Researcher: The target is a TIGR00725 family protein from Pseudomonadota, and the binder is a nanobody. How does the starting design sit on it?

Target: MSWLQRESGYPVHIPIGVVGPREASSEQLSAALKVGELLGDCRLTVLCGGRQGVMQAVCEGVARVGGLSIGLLPGADAGEANRFVGVAIATGIGEARNALIARASFCLIAIGNSLGTLSEVALARQFGKHVIGLYGAAQVDGVEHVAGAQEAVERVAEAVLALL

Starting design: QVQLQESGGGLVQPGGSLRLSCAASGFTFNDYSMGWVRQAPGEGREWVSAIQYDEGSTYYADSVKGRFTIARDNVKNTLYLLMDSLKSDDTAVYYCARSKMYYAFEASDYDYWGQGTQVTVSS

Predicted starting complex, target first:
């Protein structure tokens, strides 16, 4: 996989944000796990809030294929990261870190919904980021709703390739 | 030597109840997610329910949600499935299964299986 090419010959990797509730159904958790596997297989770095639920399932999927996940945690203690996060970043800014996830991501995959997940979707759309939703993601203008994990990652891959 | 031994299967009328048990040995029970997977005649294996190792959260396939209850006793190293309101579609061999995965919601997510116990729901 290649990202933005630089004069140094060392490309910059912009992560793919994955967001979703801490309380999730088995279908949402299975989808998150599959999204993590597929993104990891593409060698795309995953960014999430680093906690439980959808965030943990996507990190487990990434870990299963040897990929990289980054958790931007709300608290000051990196030890609060879920058990599968690859790189834990303590922010100490609480729920405000949701804006960092939306800003830092190349695009966002939203699996399910919660107030926290909705805030990330809304901020991503305000920042002009593409948002792909599945399994009950918020019905917000500009979100592209897809049927499952495979289609979601195909949309991400298409968007990455369009940077060529 | 990992061992999983199911018991409690049998013949039951539609609307009836059964309780399955699974005795586990040969591994540290508390380190693994546990689940029930079933296989009807001529069908593939279908994930039924899972219970996680650290918080004991439970998950169910839509086909059994509200009717089945999974539980584990980490002192006795035993997994349970309480089946209520049984239907003919529940007829299958039920397998106790173990997974290293935290979220194990498909039959392929399990690495060790018991011999199975037959559940038959017929009028």
């Amino acid at each position: 996989m290649s990202w933005l090419q630089r004069e140094s010959g060392y490309p910059v990797h912009i992560p793919i944000g994955v967001v979703g509730p801490r309380e999730a159904s088995s279908e949402q958790l299975s989808a998150a796990l599959k999204v993590g596997e597929l993104l990891g297989d593409c060698r795309l770095t995953v960014l999430c809030g680093g906690r439980q639920g959808v965030m943990q399932a996507v990190c487990e999927g990434v870990a299963r294929v040897g990929g990289l996940s980054i958790g931007l945690l709300p608290g000051a203690d990196a030890g609060e990261a879920n058990r599968f996060v690859g790189v834990a970043i303590a922010t100490g800014i609480g729920e405000a870190r949701n804006a960092l996830i939306a800003r830092a991501s190349f695009c966002l995959i939203a699996i399910g919904n919660s107030l926290g997940t909705l805030s990330e979707v809304a901020l991503a759309r305000q920042f002009g980021k593409h948002v792909i939703g599945l399994y009950g993601a918020a019905q917000v203008d500009g979100v592209e709703h897809v049927a499952g994990a495979q289609e979601a990652v195909e949309r991400v891959a298409e968007a990455v390739l369009a940077l060529l | 030597q990992v061992q999983l031994q199911e018991s409690g299967g049998g013949l039951v009328q539609p609307g009836g109840s059964l309780r399955l048990s699974c005795a586990a040995s040969g591994f540290t029970f508390n380190d693994y997610s546990m689940g029930w997977v079933r296989q009807a005649p001529g069908e593939g294996r279908e994930w039924v329910s899972a219970i996680q190792y650290d918080e004991g959260s439970t998950y169910y396939a839509d086909s059994v949600k509200g009717r089945f209850t999974i539980a584990r006793d980490n002192v006795k190293n035993t997994l349970y499935l309480l089946m209520d309101s049984l239907k003919s579609d529940d007829t299958a061999v039920y397998y106790c299964a173990r997974s290293k995965m935290y979220y194990a919601f498909e039959a392929s997510d399990y690495d060790y299986w018991g011999q199975g116990t037959q559940v038959t729901v017929s009028s």

Modeller: All structures and outcomes here are inferred from structure prediction, not measured. Numbering runs sequentially along each chain, without an antibody scheme.

The binder's CDR3 loop lies against the target's helices. Its Met101 touches target Leu33 and Arg64, and its Phe105 rests on Ser26 and Leu29. Between them, Tyr102 meets target Gln56, Arg83 and Phe84, while Tyr103 covers Leu29, Gln56 and Ala57. Both tyrosines make backbone hydrogen bonds to target Glu60.

In CDR2, Tyr53 and Asp54 engage Arg83 on a target loop, and Tyr59 leans on target Ser26 and Leu29. From the framework, Trp47 touches target Ser26, and Asp62 lies near the like-charged Glu27.

Researcher: If tyrosine 59 to phenylalanine went into CDR2, would the complex be more or less stable?

Modeller: Less stable, by prediction, so the start remains the running best. The ring that lay on target Ser26 and Leu29 loses only its hydroxyl, yet the binder can no longer be placed reliably. The old contacts don't explain why.

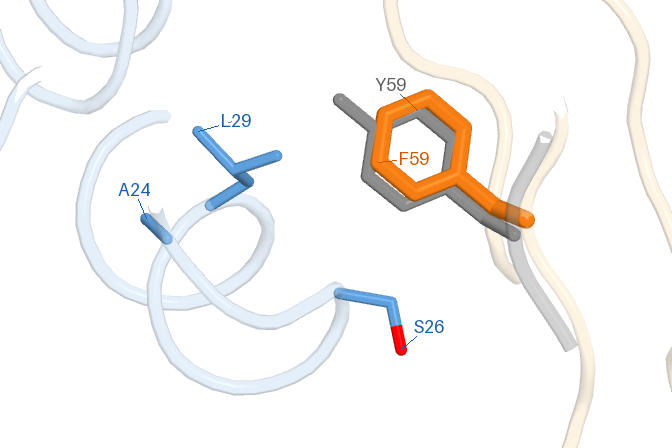
Tyrosine 59 to phenylalanine, with the old side chain gray, the new one orange, and target Ala24, Ser26 and Leu29 blue. Dashes in these pictures mark polar contacts in a single prediction; the text counts only contacts that most of the models share.

Researcher: Suppose we change tyrosine 53 to arginine in CDR2. What happens to binding?

Modeller: Predicted binding increases, and this becomes the running best. Tyr53 lay against target Arg83 and hydrogen-bonded to it, whereas Arg53 puts a positive charge beside it. That would ordinarily repel, so the contacts don't account for the gain.

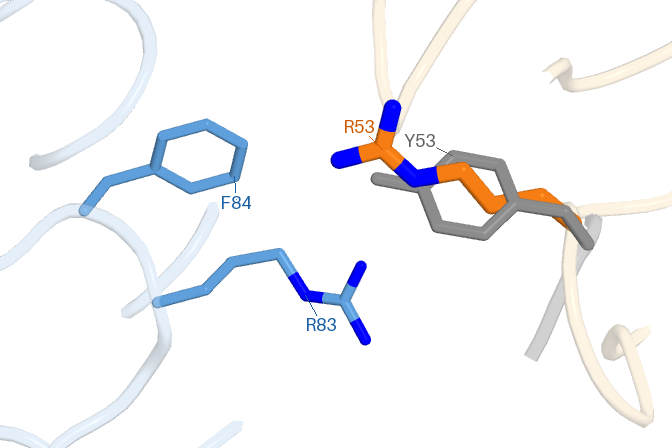
Tyrosine 53 to arginine, beside target Arg83 and Phe84.

Researcher: Does phenylalanine 105 to alanine, in CDR3, make the binder stickier?

Modeller: No, it is predicted to be far less sticky, so Phe105 stays. Its ring covered target Ser26 and Leu29. A methyl group probably leaves too much of that helix surface bare, and no dependable pose emerges.

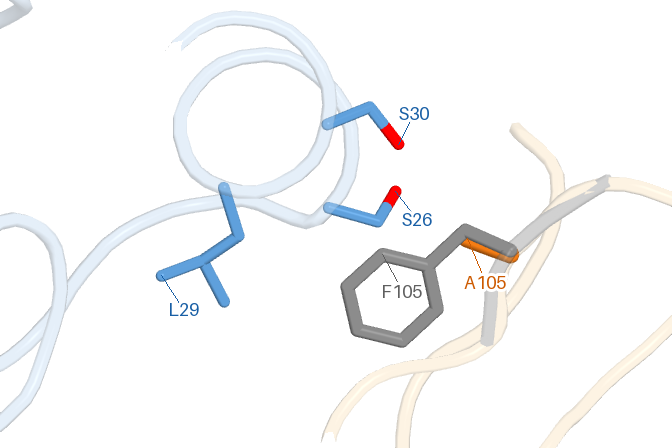
Phenylalanine 105 to alanine, overlaid on the earlier pose near target Ser26, Leu29 and Ser30.

Researcher: How stable is the complex with aspartate 54 to threonine, tyrosine 102 to tryptophan and tyrosine 103 to glutamate together?

Modeller: Far less stable in the model, and none is kept. The design gives up Asp54's salt bridge to target Arg83, enlarges the ring beside target Phe84, and puts an acid where Tyr103 covered Leu29 and, in the running best, hydrogen-bonded to Gln56. Its placement is uncertain, and any of these could be responsible.

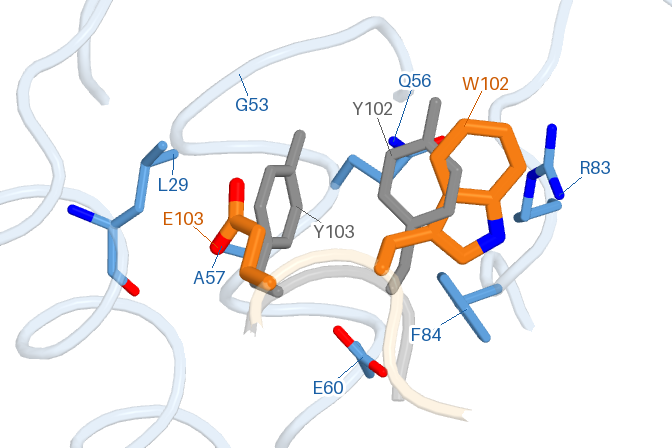
Tyrosine 103 to glutamate and tyrosine 102 to tryptophan, overlaid on the earlier pose near target Leu29, Gln56, Glu60 and Phe84.

Researcher: What happens to binding with aspartate 54 to glutamate, methionine 101 to glutamate and phenylalanine 105 to tryptophan?

Modeller: Computed binding drops sharply, and the running best stands. Without a trustworthy pose I can only suggest causes. The longer acid may meet target Arg83 poorly, Glu101 brings charge to a contact with nonpolar Leu33, and tryptophan may crowd Ser26 and Leu29.

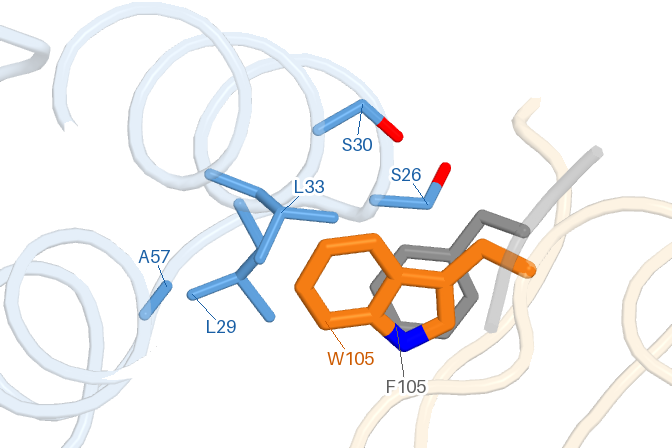
Phenylalanine 105 to tryptophan, with target Ser26, Leu29, Ser30 and Leu33.

Researcher: Does tyrosine 103 to leucine alone make it stickier?

Modeller: No, much less sticky by prediction, so Tyr103 stays. Leucine is hydrophobic too, but the binder finds no clear seat. The site seems to need a broad ring across target Leu29 and Ala57, the hydrogen bond to Gln56, or both.

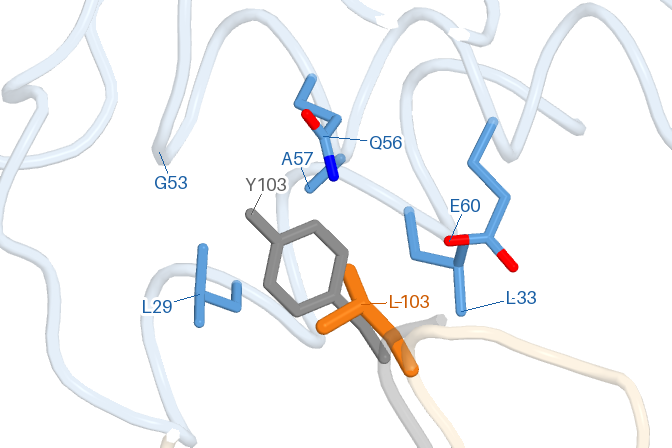
Tyrosine 103 to leucine, with target Leu29, Gln56, Ala57 and Glu60.

Researcher: Would methionine 101 to phenylalanine, tyrosine 102 to tryptophan and tyrosine 103 to asparagine make the complex more or less stable?

Modeller: Far less stable, as modelled, and the design is set aside. It rewrites the CDR3 stretch that bonds to target Glu60, leaving the new contacts unresolved. Small, polar asparagine is probably poor cover for target Leu29, though the two bulkier neighbours may also contribute.

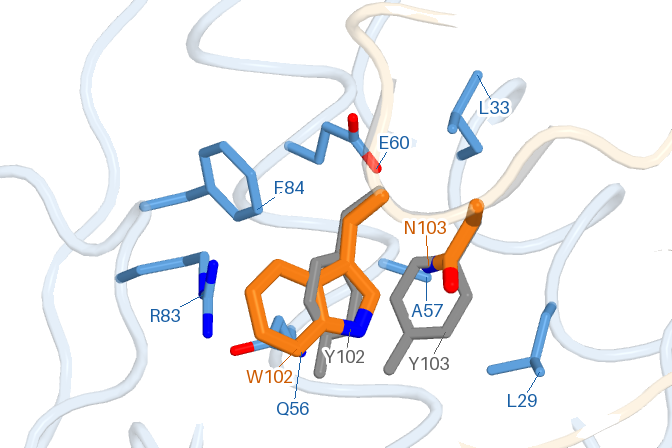
Tyrosine 103 to asparagine and tyrosine 102 to tryptophan, overlaid on the earlier pose near target Leu29, Gln56, Glu60 and Phe84.

Researcher: Suppose we introduce aspartate 109 to arginine in CDR3. What does binding do?

Modeller: Predicted binding increases greatly, and Arg109 joins Arg53 in the running best. Asp109 had no consistent contact. Arginine lies against target Leu33 and forms a salt bridge with Glu37, while binder Met101 gains contact with target Glu60. A long side chain with a positive tip suits a helix offering a nonpolar residue and an acid one turn apart, which apparently outweighs having target Arg64 nearby.

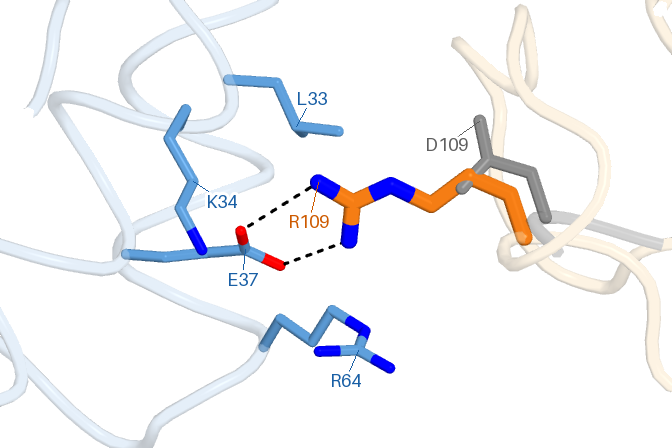
Aspartate 109 to arginine, with target Leu33, Lys34, Glu37 and Arg64.

Researcher: Is it stickier with aspartate 54 to methionine, methionine 101 to isoleucine and tyrosine 102 to asparagine?

Modeller: No, it is expected to be far less sticky, and nothing carries forward. Target Arg83 loses both its salt-bridge partner and the ring that lay against it and Phe84. Branched isoleucine may also fit differently by target Glu60 and Arg64. The pose is unsettled, and these effects can't be separated.

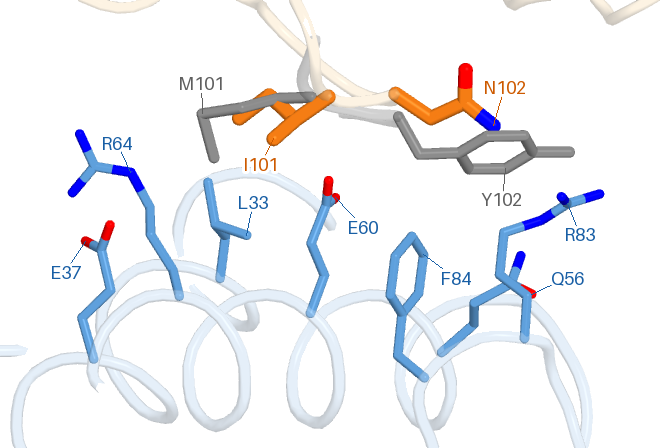
Tyrosine 102 to asparagine and methionine 101 to isoleucine, overlaid on the earlier pose near target Glu60, Arg64, Arg83 and Phe84.

Researcher: With arginine 53 to tyrosine, tyrosine 59 to phenylalanine and methionine 101 to leucine, is the complex more or less stable?

Modeller: More stable in the prediction, and all three enter the running best. Tyr53 only grazes target Arg83 and Phe84 but removes the like-charge pairing. Phe59 keeps target Leu29 and lets go of Ser26, while Leu101 keeps Glu60 and Arg64 and lets go of Leu33. No single mutation can take the credit. Tyr53 and Phe59 each fared worse in earlier comparisons, so the surrounding sequence may matter.

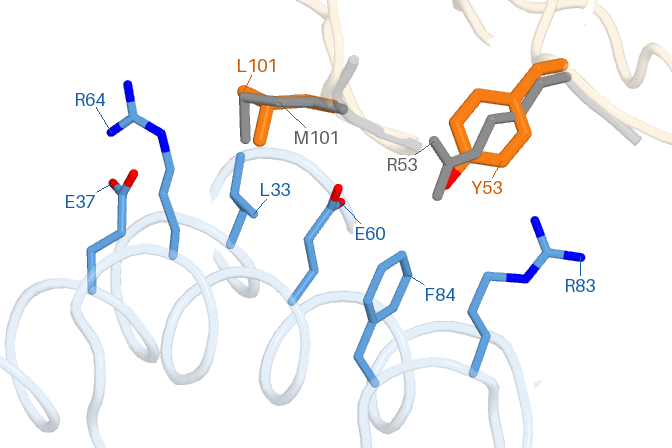
Methionine 101 to leucine and arginine 53 to tyrosine, with target Glu60, Arg64, Arg83 and Phe84.

Researcher: What happens to binding with phenylalanine 59 to histidine, tyrosine 102 to methionine and arginine 109 to glutamine?

Modeller: It falls steeply in the model, so the running best holds. Histidine is a more polar partner for target Leu29, methionine offers no ring to Arg83 and Phe84, and neutral glutamine cannot form the salt bridge to Glu37. Each is a plausible cost, but there is no reliable structure to inspect.

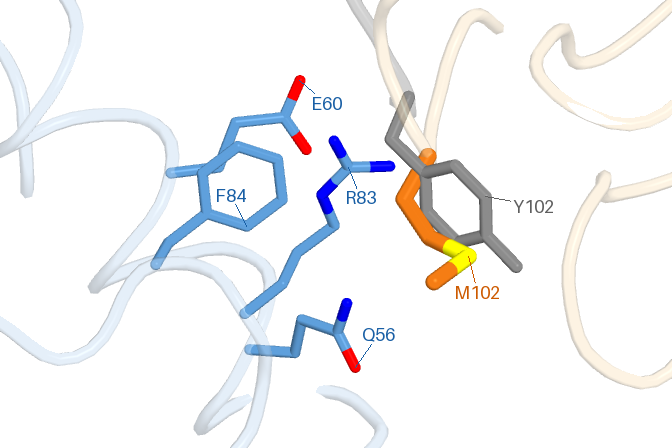
Tyrosine 102 to methionine, with target Gln56, Glu60, Arg83 and Phe84.

Researcher: Do tyrosine 53 to phenylalanine, glutamate 106 to aspartate and arginine 109 to proline make it stickier?

Modeller: No, far less sticky as computed, and they are dropped. Tyr53 had little contact to lose. In CDR3, Glu106 hydrogen-bonded to target Ser30, which a shorter acid may not reach. Proline removes the charge that paired with target Glu37 and could bend the loop, although the new arrangement is unclear.

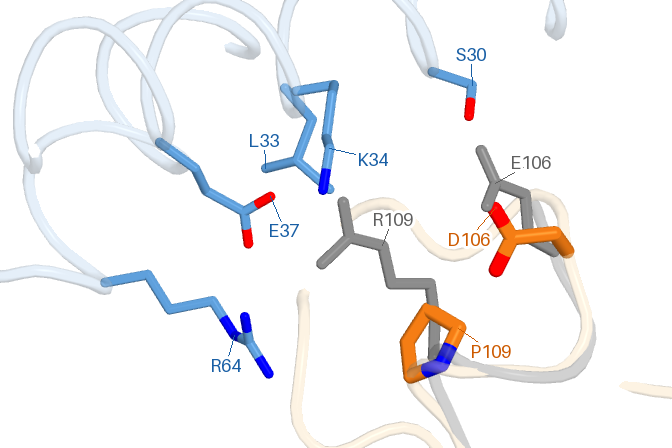
Arginine 109 to proline and glutamate 106 to aspartate, overlaid on the earlier pose near target Ser30, Leu33 and Glu37.

Researcher: How would tyrosine 53 to leucine, phenylalanine 59 to tyrosine and leucine 101 to arginine affect the complex's stability?

Modeller: Predicted stability is far lower, and the running best is unchanged. The CDR2 mutations alter a glancing contact with the target loop and add a hydroxyl near target Leu29. Arg101 puts charge where leucine lay against target Glu60 and Arg64. With no firm pose, this design alone can't say which matters.

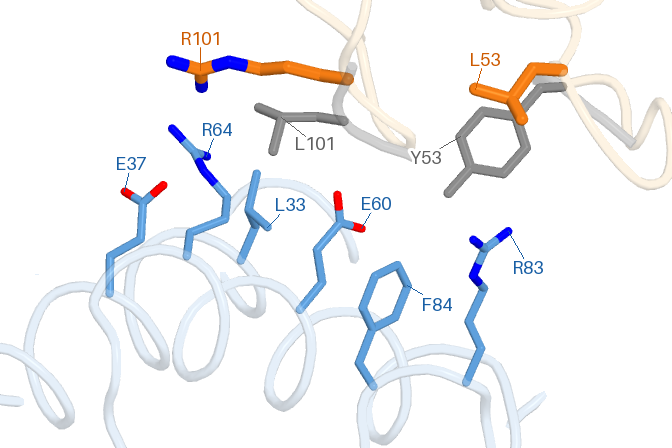
Leucine 101 to arginine and tyrosine 53 to leucine, with target Glu60, Arg64, Arg83 and Phe84.

Researcher: What does leucine 101 to arginine do to binding by itself?

Modeller: Modelled binding decreases sharply, so Leu101 stays. This mutation is enough to leave the binder without a convincing placement. Arginine could in principle pair with target Glu60, but target Arg64 is adjacent, with binder Arg109 already near it. The spot probably suits an uncharged side chain better.

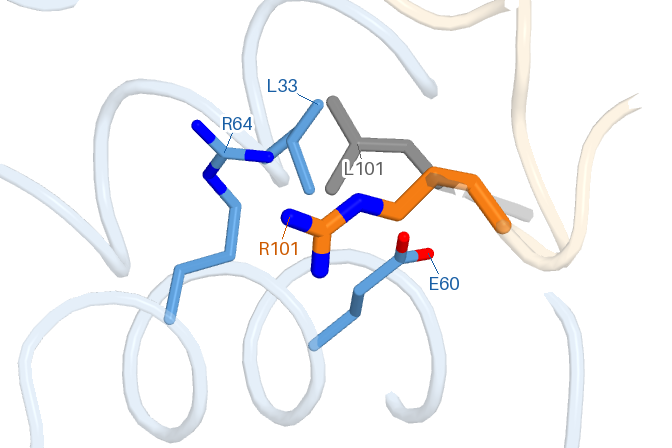
Leucine 101 to arginine, with target Leu33, Glu60 and Arg64.

Researcher: Does tyrosine 102 to glycine make the binder stickier?

Modeller: No, the prediction is far less sticky, and Tyr102 is retained. Glycine removes the ring that lay on target Arg83 and Phe84, and the pose becomes doubtful. Its backbone could still bond to target Glu60, but the added flexibility may loosen that too.

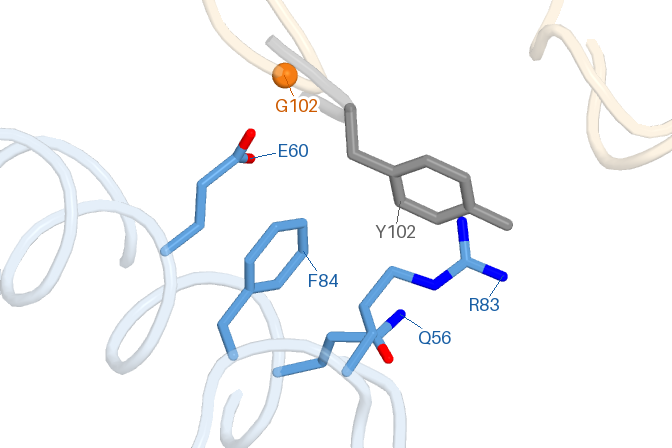
Tyrosine 102 to glycine, overlaid on the earlier pose near target Glu60, Arg83 and Phe84.

Researcher: If phenylalanine 59 to tyrosine went in alone, would the complex be more or less stable?

Modeller: About equally stable by prediction, so the running best keeps Phe59. Either ring rests on target Leu29. The hydroxyl appears to add nothing here, although tyrosine was favored in the starting design.

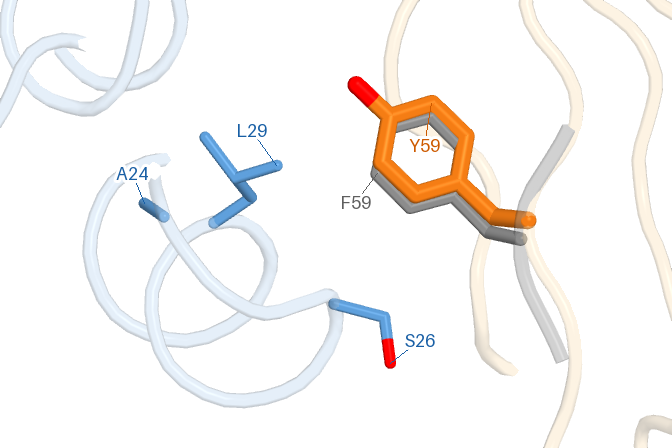
Phenylalanine 59 to tyrosine, with target Ala24, Ser26 and Leu29.

Researcher: Suppose we combine aspartate 54 to phenylalanine, phenylalanine 59 to tyrosine and tyrosine 103 to leucine. What happens to binding?

Modeller: It is predicted to weaken greatly, and none is adopted. The new contacts can't be read with confidence, but Tyr59 alone was neutral, while Leu103 alone was very costly earlier. Losing the ring over target Leu29 and Ala57 may be enough, and losing the salt bridge to Arg83 could add to it.

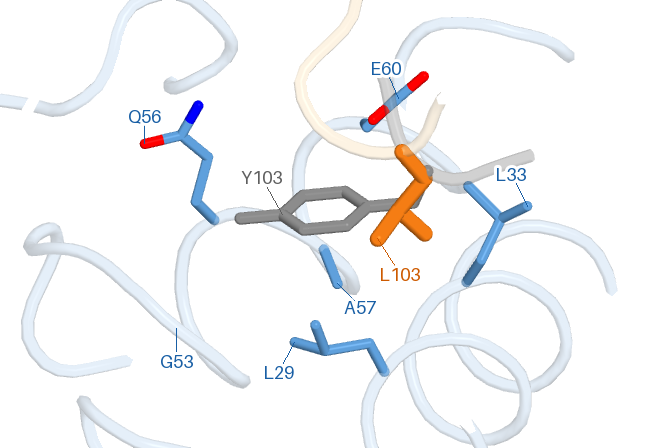
Tyrosine 103 to leucine, with target Leu29, Gln56, Ala57 and Glu60.

Researcher: Is the binder stickier with tyrosine 53 to phenylalanine, tyrosine 103 to arginine and glutamate 106 to aspartate?

Modeller: No, far less sticky in the model, and the running best stands. Arginine brings charge to the nonpolar patch at target Leu29 and Ala57, and aspartate may fall short of Ser30. Position 53 was only lightly engaged, but no mutation is isolated here and the binder's position is poorly defined.

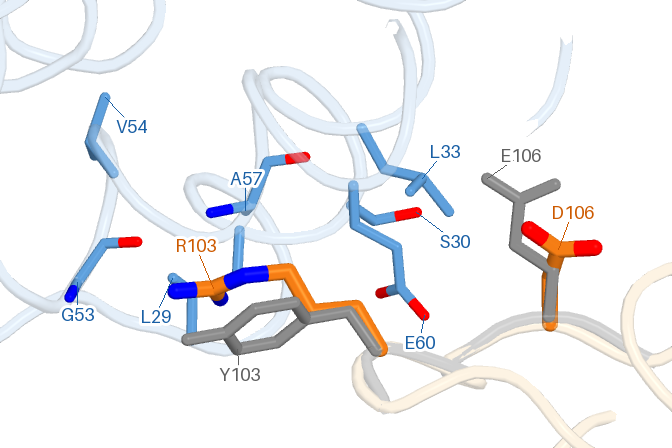
Tyrosine 103 to arginine and glutamate 106 to aspartate, overlaid on the earlier pose near target Leu29, Ser30, Ala57 and Glu60.

Researcher: Which design ranks best overall?

Modeller: The one that differs from the start by tyrosine 59 to phenylalanine, methionine 101 to leucine and aspartate 109 to arginine. It is predicted to bind far better than the start, and its interface is modelled with confidence.

Best design: QVQLQESGGGLVQPGGSLRLSCAASGFTFNDYSMGWVRQAPGEGREWVSAIQYDEGSTFYADSVKGRFTIARDNVKNTLYLLMDSLKSDDTAVYYCARSKLYYAFEASRYDYWGQGTQVTVSS

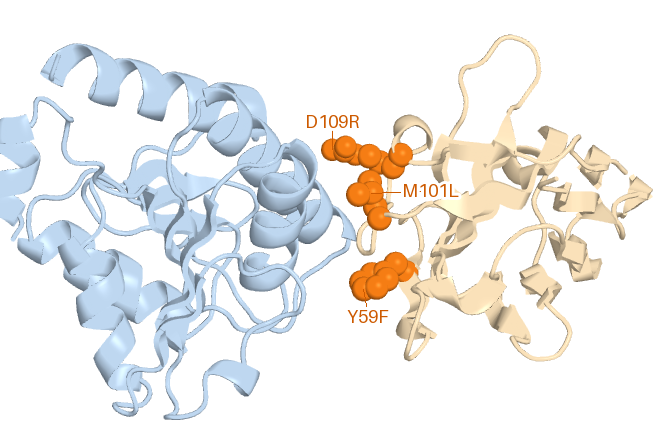
The whole final complex, with the target pale blue, the binder pale orange and the side chains that differ from the start as orange spheres.

Researcher: What does this target want from a binder?

Modeller: The predictions favor an aromatic CDR3 core: Tyr102 on target Arg83 and Phe84, Tyr103 across Leu29, Gln56 and Ala57, and Phe105 on Ser26 and Leu29, with backbone hydrogen bonds to Glu60. Beside that core, they favor arginine at binder position 109, reaching target Leu33 and Glu37, and a nonpolar leucine or methionine at 101.

Binder position 59 takes phenylalanine or tyrosine in the best design, and the preference at 53 is unresolved. Asp54's salt bridge to target Arg83 and Glu106's hydrogen bond to Ser30 look worth keeping, though neither was changed alone. The predictions argue most clearly against shrinking the rings at 102, 103 or 105, and against placing arginine at 101 beside the target's Arg64.